Scientist: The target is the hydrogenase maturation factor HypA from unclassified Theionarchaea: MHELSMAMSVLDIILEKAKEENATKIHEITIEIGELLFLNPEQFQFCMELVIENTIAVGAQITITITPSKLQCKSCGKEFHWKSSPNDYIVFPVLQCECGCKDLKIVEGRELNIVSIRIEKPD

The starting nanobody, numbered sequentially along its chain, is: QVQLQESGGGLVQAGGSLRLSCAASGSVTSDTLFGWYRQAPGKEREFVAAIAASGKTVYRDSVKGRFTISRDNAKNTVYLQMNSLKPEDTAVYYCAAIIIGVGGRKMYWGQGTQVTVSS

Structure prediction before any mutation:
Amino acid sequence: MHELSMAMSVLDIILEKAKEENATKIHEITIEIGELLFLNPEQFQFCMELVIENTIAVGAQITITITPSKLQCKSCGKEFHWKSSPNDYIVFPVLQCECGCKDLKIVEGRELNIVSIRIEKPD
Amino acid sequence: QVQLQESGGGLVQAGGSLRLSCAASGSVTSDTLFGWYRQAPGKEREFVAAIAASGKTVYRDSVKGRFTISRDNAKNTVYLQMNSLKPEDTAVYYCAAIIIGVGGRKMYWGQGTQVTVSS
């Protein structure tokens, strides 16, 4: 299950940044998840709450948004975004352009970004 | 340093149950996140379950409802109760201690215990 693995990696980055800023507490964490990562956002939030427990981020408000994909067909050049079906969270579907070409460039939608953290510093 | 020793593996018929134990020693605290991972022959090691200090748990979808992770902080011991076992659960099961902090993440692994589920 990659939601837990991703949550641990995100927390590693957050804690390193907080150390650089001499933070004593983290109050808010804002994360953007590309839709081609196929992470379940509810499960990811649960995993984040689990991994922050005994850190300075305990109790932090976690905001997760999904960023849309952008794909480009190498045959016809058309840009489009991934349209999910009810079962997309179970399997990776075959990615294909409307022209029938399967040779696609992923322009956006495979990144996870930590947009911001709100911290408390010593006086 | 953390040392982990798994036990409780063995051969079991499909539909049966096993309980794995993991004894932790060394620089383990009540704050340590524990997990179980497994590796079938020719496959990558995969996550099974984790338990936080608070007792919050997370499971791989394919084992949810069949497996239960628990911990006994007084004994520094983690358990995996495995019910309704299937042949696809056959693997070497590894205990993990996971420490996440400002110095980075550290993962400690046991030697593994074999679980074999016959059809």

All structures and outcomes here are computed, and none has been checked by experiment.

What does V58A do to the nanobody?

Colleague: Predicted affinity falls steeply. V58, in CDR2, rests against F46 and L50 on a target helix, and with alanine there the binder has no reliable placement. Losing two methyl groups probably leaves that hydrophobic patch poorly covered. The starting design remains the baseline.

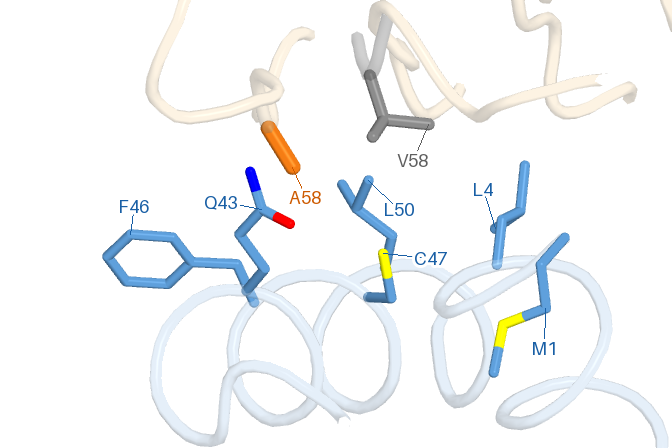
V58A near target F46 and L50, with the old side chain gray, the new one orange and target residues blue. The close-ups each come from a single predicted structure, whose polar contacts are dashed; the discussion ignores those that don't recur across predictions.

Scientist: How about A50G/I100L?

Colleague: That design comes out far behind in the prediction, with no convincing complex. Binder A50 only grazes target L4, whereas I100 in CDR3 sits against target M8, L11 and V51. Leucine branches differently and glycine loosens the backbone, so either mutation could be responsible.

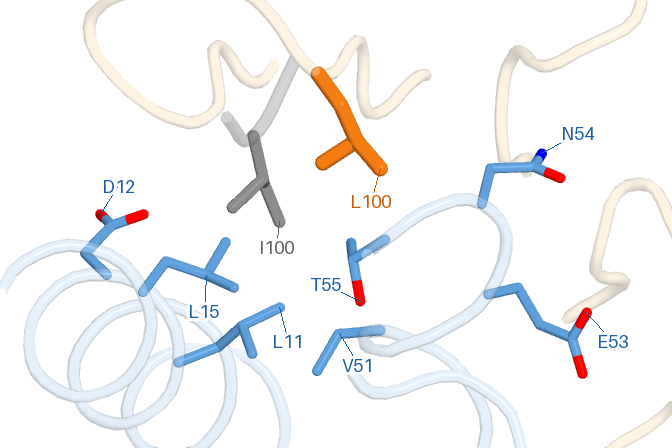
I100L, with target residues including L11, L15 and V51.

Scientist: What happens with Y59D?

Colleague: Predicted affinity rises, and this design becomes the baseline. The mutation replaces an aromatic ring in CDR2 with a small, negatively charged side chain. Both residues merely brush target M1, so the contacts don't explain the gain.

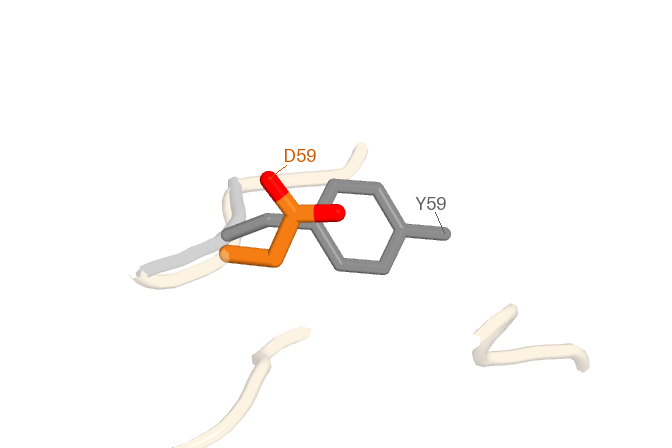
Y59D, with no target residue close enough to be drawn.

Scientist: With D59 in place, what does I98N/G101E do?

Colleague: It brings a large fall in predicted affinity. In the baseline's CDR3, I98 leans on target M8 and G101 skims target L15, but the variant cannot be docked with confidence. An amide and a carboxylate may suit those greasy neighbors poorly, though their effects can't be separated.

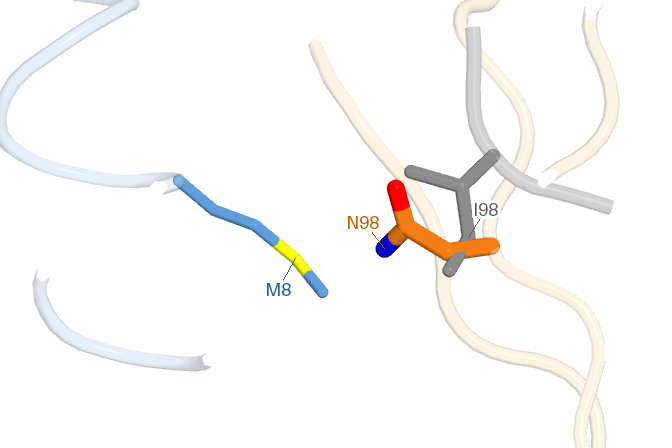
I98N beside target M8.

Scientist: And I100P/R105S, in the same loop?

Colleague: The prediction puts it far behind, without a dependable bound arrangement. Binder I100 ordinarily meets target M8, L11 and V51, while R105 lies against target M8 and forms a salt bridge with D12. Serine has neither the reach nor the charge for that role, and proline may distort the loop. Either could account for the loss.

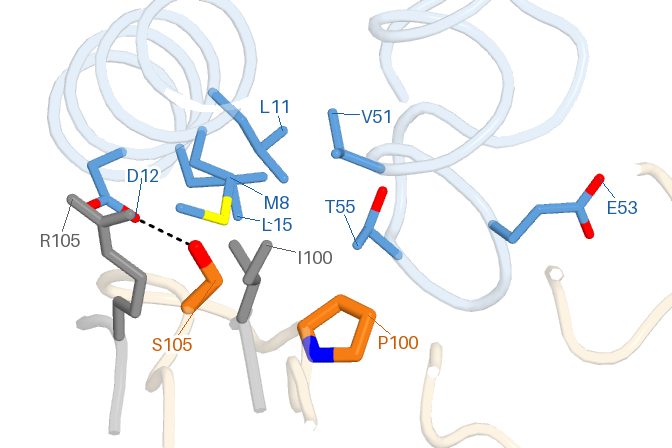
I100P/R105S, with target residues including M8, L11, D12 and V51.

Scientist: How does L33I fare?

Colleague: Predicted affinity falls sharply. L33 in CDR1 presses against target L50, and with isoleucine the binder's position becomes uncertain. The two side chains are hydrophobic isomers, so shape is the likely issue: isoleucine branches closer to the backbone and may not fill the same space.

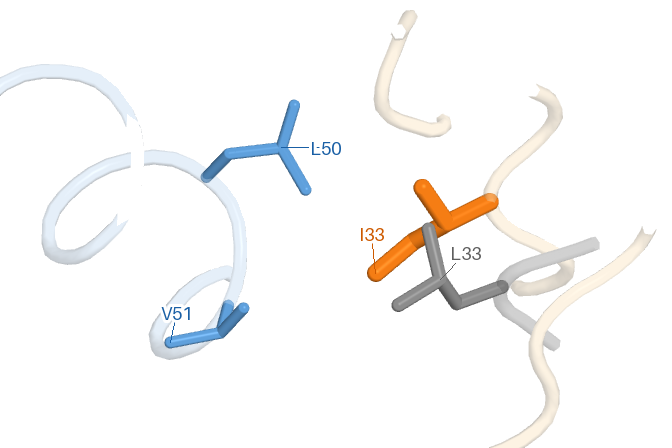
L33I near target L50 and V51.

Scientist: What about D31Y/G101Y?

Colleague: This pair also lands far behind in the prediction. D31 in CDR1 contacts target N54, including a backbone hydrogen bond, and binder G101 lightly touches target L15. No trustworthy complex emerges with the tyrosines. One or both rings may be too bulky for these sites.

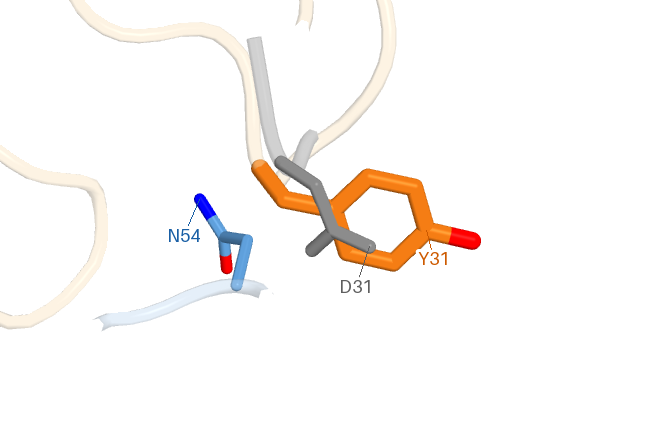
D31Y beside target N54.

Scientist: Back at binder position 59, what does D59L give?

Colleague: Predicted affinity falls, so D59 stays. Leucine makes the same glancing contact with target M1 as aspartate, leaving no clear explanation at the interface. Since aspartate outranks both tyrosine and leucine, this peripheral position may prefer a charged, water-friendly residue.

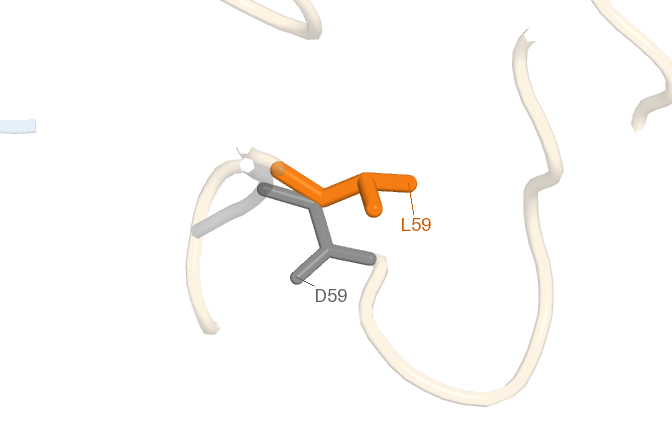
D59L, with no target residue near enough to appear.

Scientist: Where does S54D come out?

Colleague: Far behind the baseline in the prediction. S54 in CDR2 hydrogen-bonds to target E53, and the aspartate variant finds no reliable binding mode. A hydroxyl can donate a hydrogen bond to glutamate, whereas a second carboxylate would probably repel it.

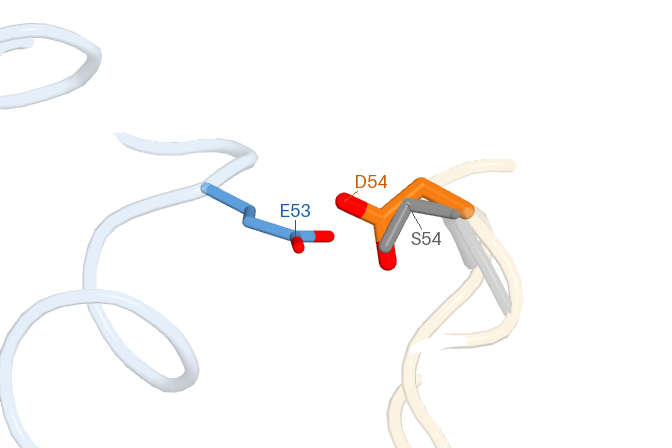
S54D beside target E53, with the variant laid onto the earlier design's pose.

Scientist: What is the effect of A52M?

Colleague: A steep fall in predicted affinity. The methyl group of A52, in CDR2, tucks against target L50. Methionine is hydrophobic too, but its extra length may be hard to accommodate there. The variant's placement is too uncertain to confirm that.

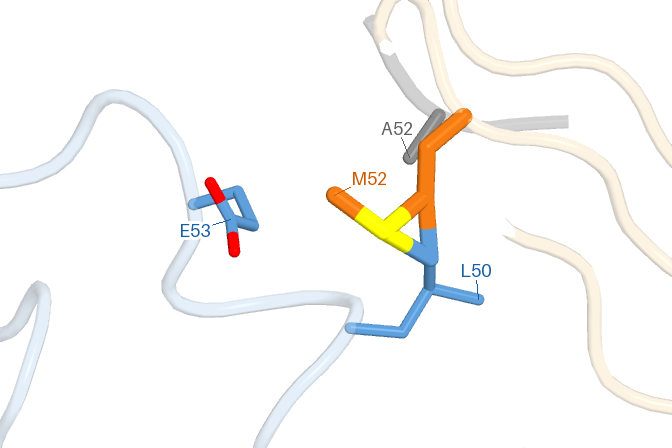
A52M near target L50 and E53.

Scientist: And I98L by itself?

Colleague: It comes out far behind in the prediction. Binder I98 rests on target M8, and leucine yields no credible complex despite being just as large and similarly greasy. Isoleucine's branching may matter for that contact or for the shape of CDR3.

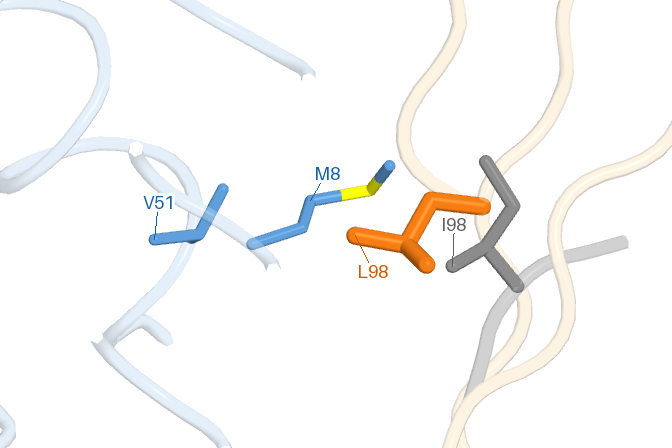
I98L near target M8 and V51.

Scientist: How does A50M/R105Y compare?

Colleague: Predicted affinity falls a long way, and the binder can't be placed reliably. Tyrosine cannot reproduce the salt bridge from binder R105 to target D12, and may fit differently against target M8. Methionine adds bulk where binder A50 just reaches target L4. Neither mutation can be singled out.

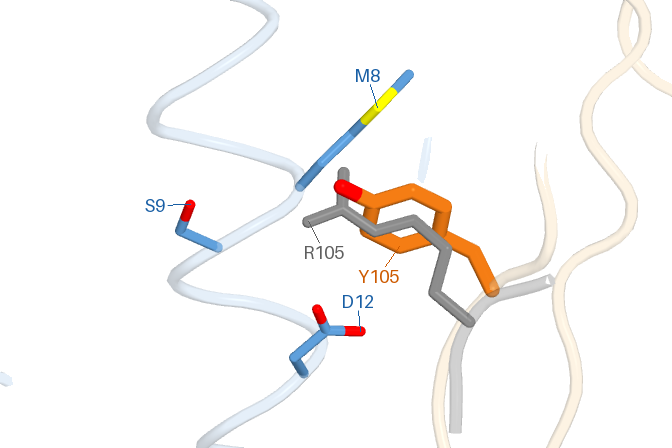
R105Y near target M8, S9 and D12.

Scientist: What does V102L do?

Colleague: It comes out ahead in the prediction. V102 in CDR3 only skims target L15 and K19, whereas leucine settles against both and reaches target I56 as well. The extra carbon seems to close a gap, probably using the hydrocarbon stretch of the lysine as packing surface. L102 joins D59 in the baseline.

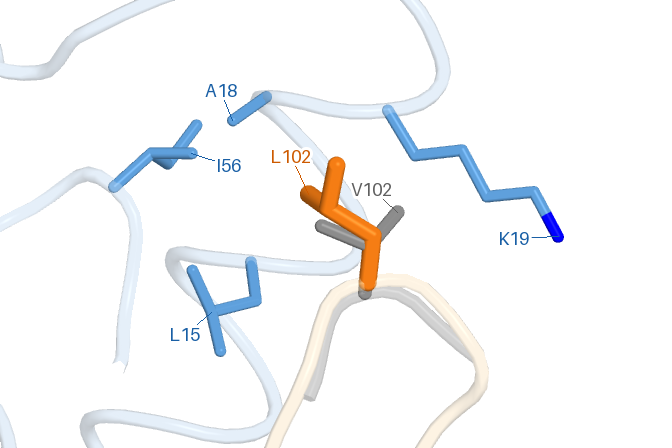
V102L among target L15, A18, K19 and I56.

Scientist: On that baseline, how does K56Y do?

Colleague: Predicted affinity falls heavily, with no well-defined complex. K56 in CDR2 lies against target F46, and in the starting design it forms a salt bridge with target E53. A flexible, positively charged chain may suit this mixed hydrophobic and acidic surface better than a rigid, neutral ring.

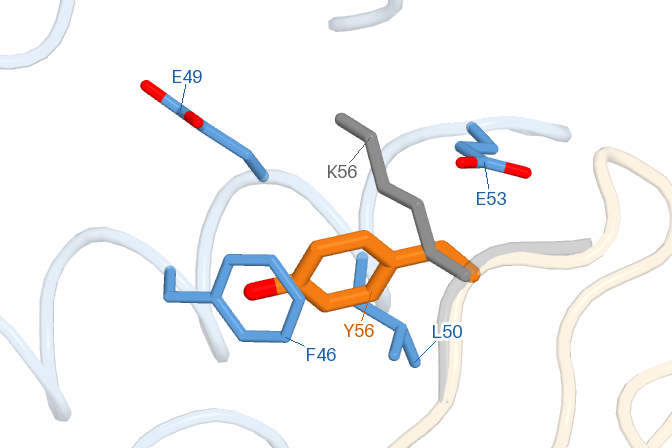
K56Y near target F46, E49, L50 and E53, with the variant laid onto the earlier design's pose.

Scientist: What about A52R?

Colleague: It comes out behind in the prediction. Arginine keeps alanine's contact with target L50, adds one with E53, and hydrogen-bonds to the target backbone at L50, V51 and E53. However, binder D31 and S54 lose their backbone hydrogen bonds to target N54 and E53, respectively, and binder K56 trades target F46 for L50. Those new polar bonds may explain why arginine is tolerated better than methionine, but making room for it seems to cost more than it returns.

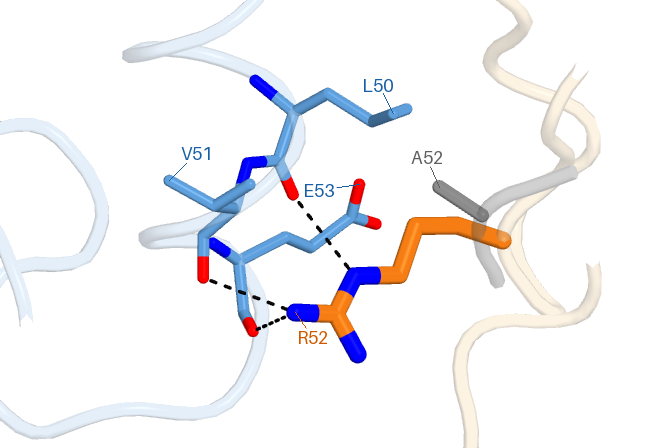
A52R near target L50, V51 and E53.

Scientist: What does I100P do alone?

Colleague: Predicted affinity falls sharply even with binder R105 intact, and no dependable complex remains. In this baseline, I100 sits against target M8 and L11. Proline folds back onto its own backbone, so it probably both withdraws that packing and constrains CDR3.

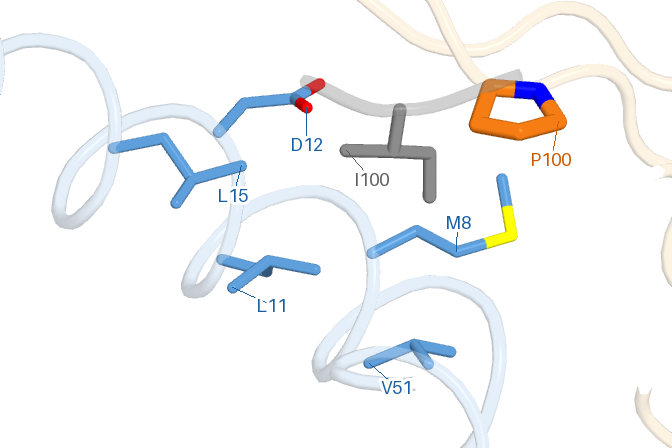
I100P, with target residues including M8, L11 and L15.

Scientist: And A52S/A53G?

Colleague: Predicted affinity rises, and both CDR2 mutations enter the baseline. Serine preserves the contact with target L50 and adds a hydrogen bond to E53. Binder A53 only brushes target E53 and N54, while glycine makes a backbone hydrogen bond to E53. Binder K56 also gains contact with target L50 and a salt bridge to E53, though binder D31 loses its backbone hydrogen bond to target N54. The richer network around the glutamate plausibly explains the gain, which belongs to the pair.

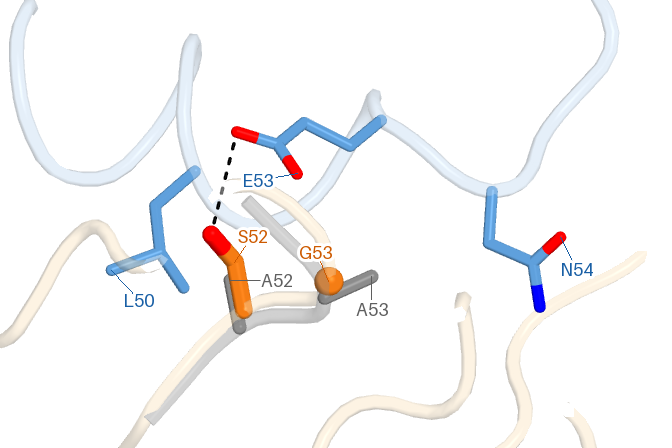
A52S/A53G near target L50, E53 and N54.

Scientist: How does I100K fare?

Colleague: It ends up far behind in the prediction. Where isoleucine meets target M8 and L11, lysine finds no steady partner, and the binder shifts. Binder L33 picks up target V51, and binder Y37 and I98 pick up target L4. Meanwhile, binder S52 leaves target L50, K56 leaves target F46, and G53 loses its backbone hydrogen bond to target E53. The cost of burying a charge in a hydrophobic patch is a likely cause.

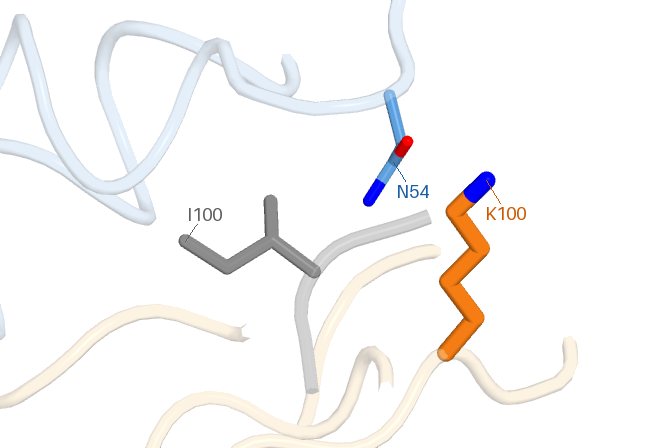
I100K near target N54, with the old binder laid onto the new pose.

Scientist: Which design ranks best overall?

Colleague: The one carrying A52S/A53G/Y59D/V102L. Its predicted affinity is far above that of the starting design, and its interface is modelled with confidence. Its sequence is: QVQLQESGGGLVQAGGSLRLSCAASGSVTSDTLFGWYRQAPGKEREFVAAISGSGKTVDRDSVKGRFTISRDNAKNTVYLQMNSLKPEDTAVYYCAAIIIGLGGRKMYWGQGTQVTVSS

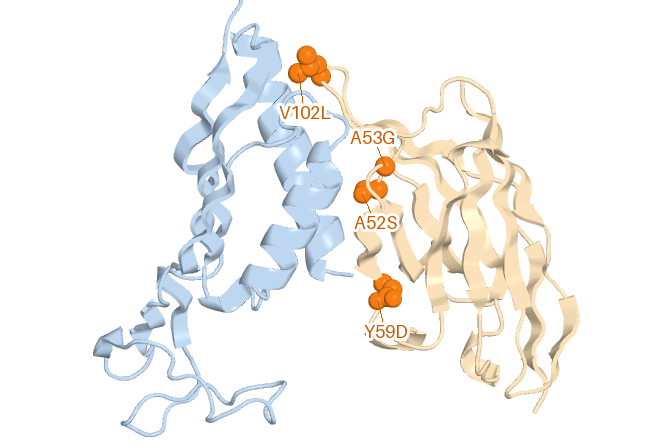
The whole final complex, with the target pale blue, the binder pale orange and side chains that differ from the start as orange spheres.

Scientist: So what does this target want from a binder?

Colleague: The predictions favor closely fitted hydrophobic side chains along its helices, with polar partners for its acidic residues. Binder L33 and V58 cover target L50, with V58 also meeting F46, and framework F47 rests on target M1 and L4. In CDR3, I100 covers target M8 and L11, and L102 reaches target L15, K19 and I56. Isoleucine is also preferred at binder position 98.

Target E53 is best served by binder S52, G53, S54 and K56, and target D12 by binder R105. Aspartate is favored at binder position 59, although no contact explains why.

The predictions argue against shrinking binder V58, putting long side chains at 52, an acid at 54 or tyrosine at 56, and placing proline or lysine at 100. Even exchanging leucine and isoleucine at 33 or 98 is costly, which suggests that shape matters here as well as hydrophobicity.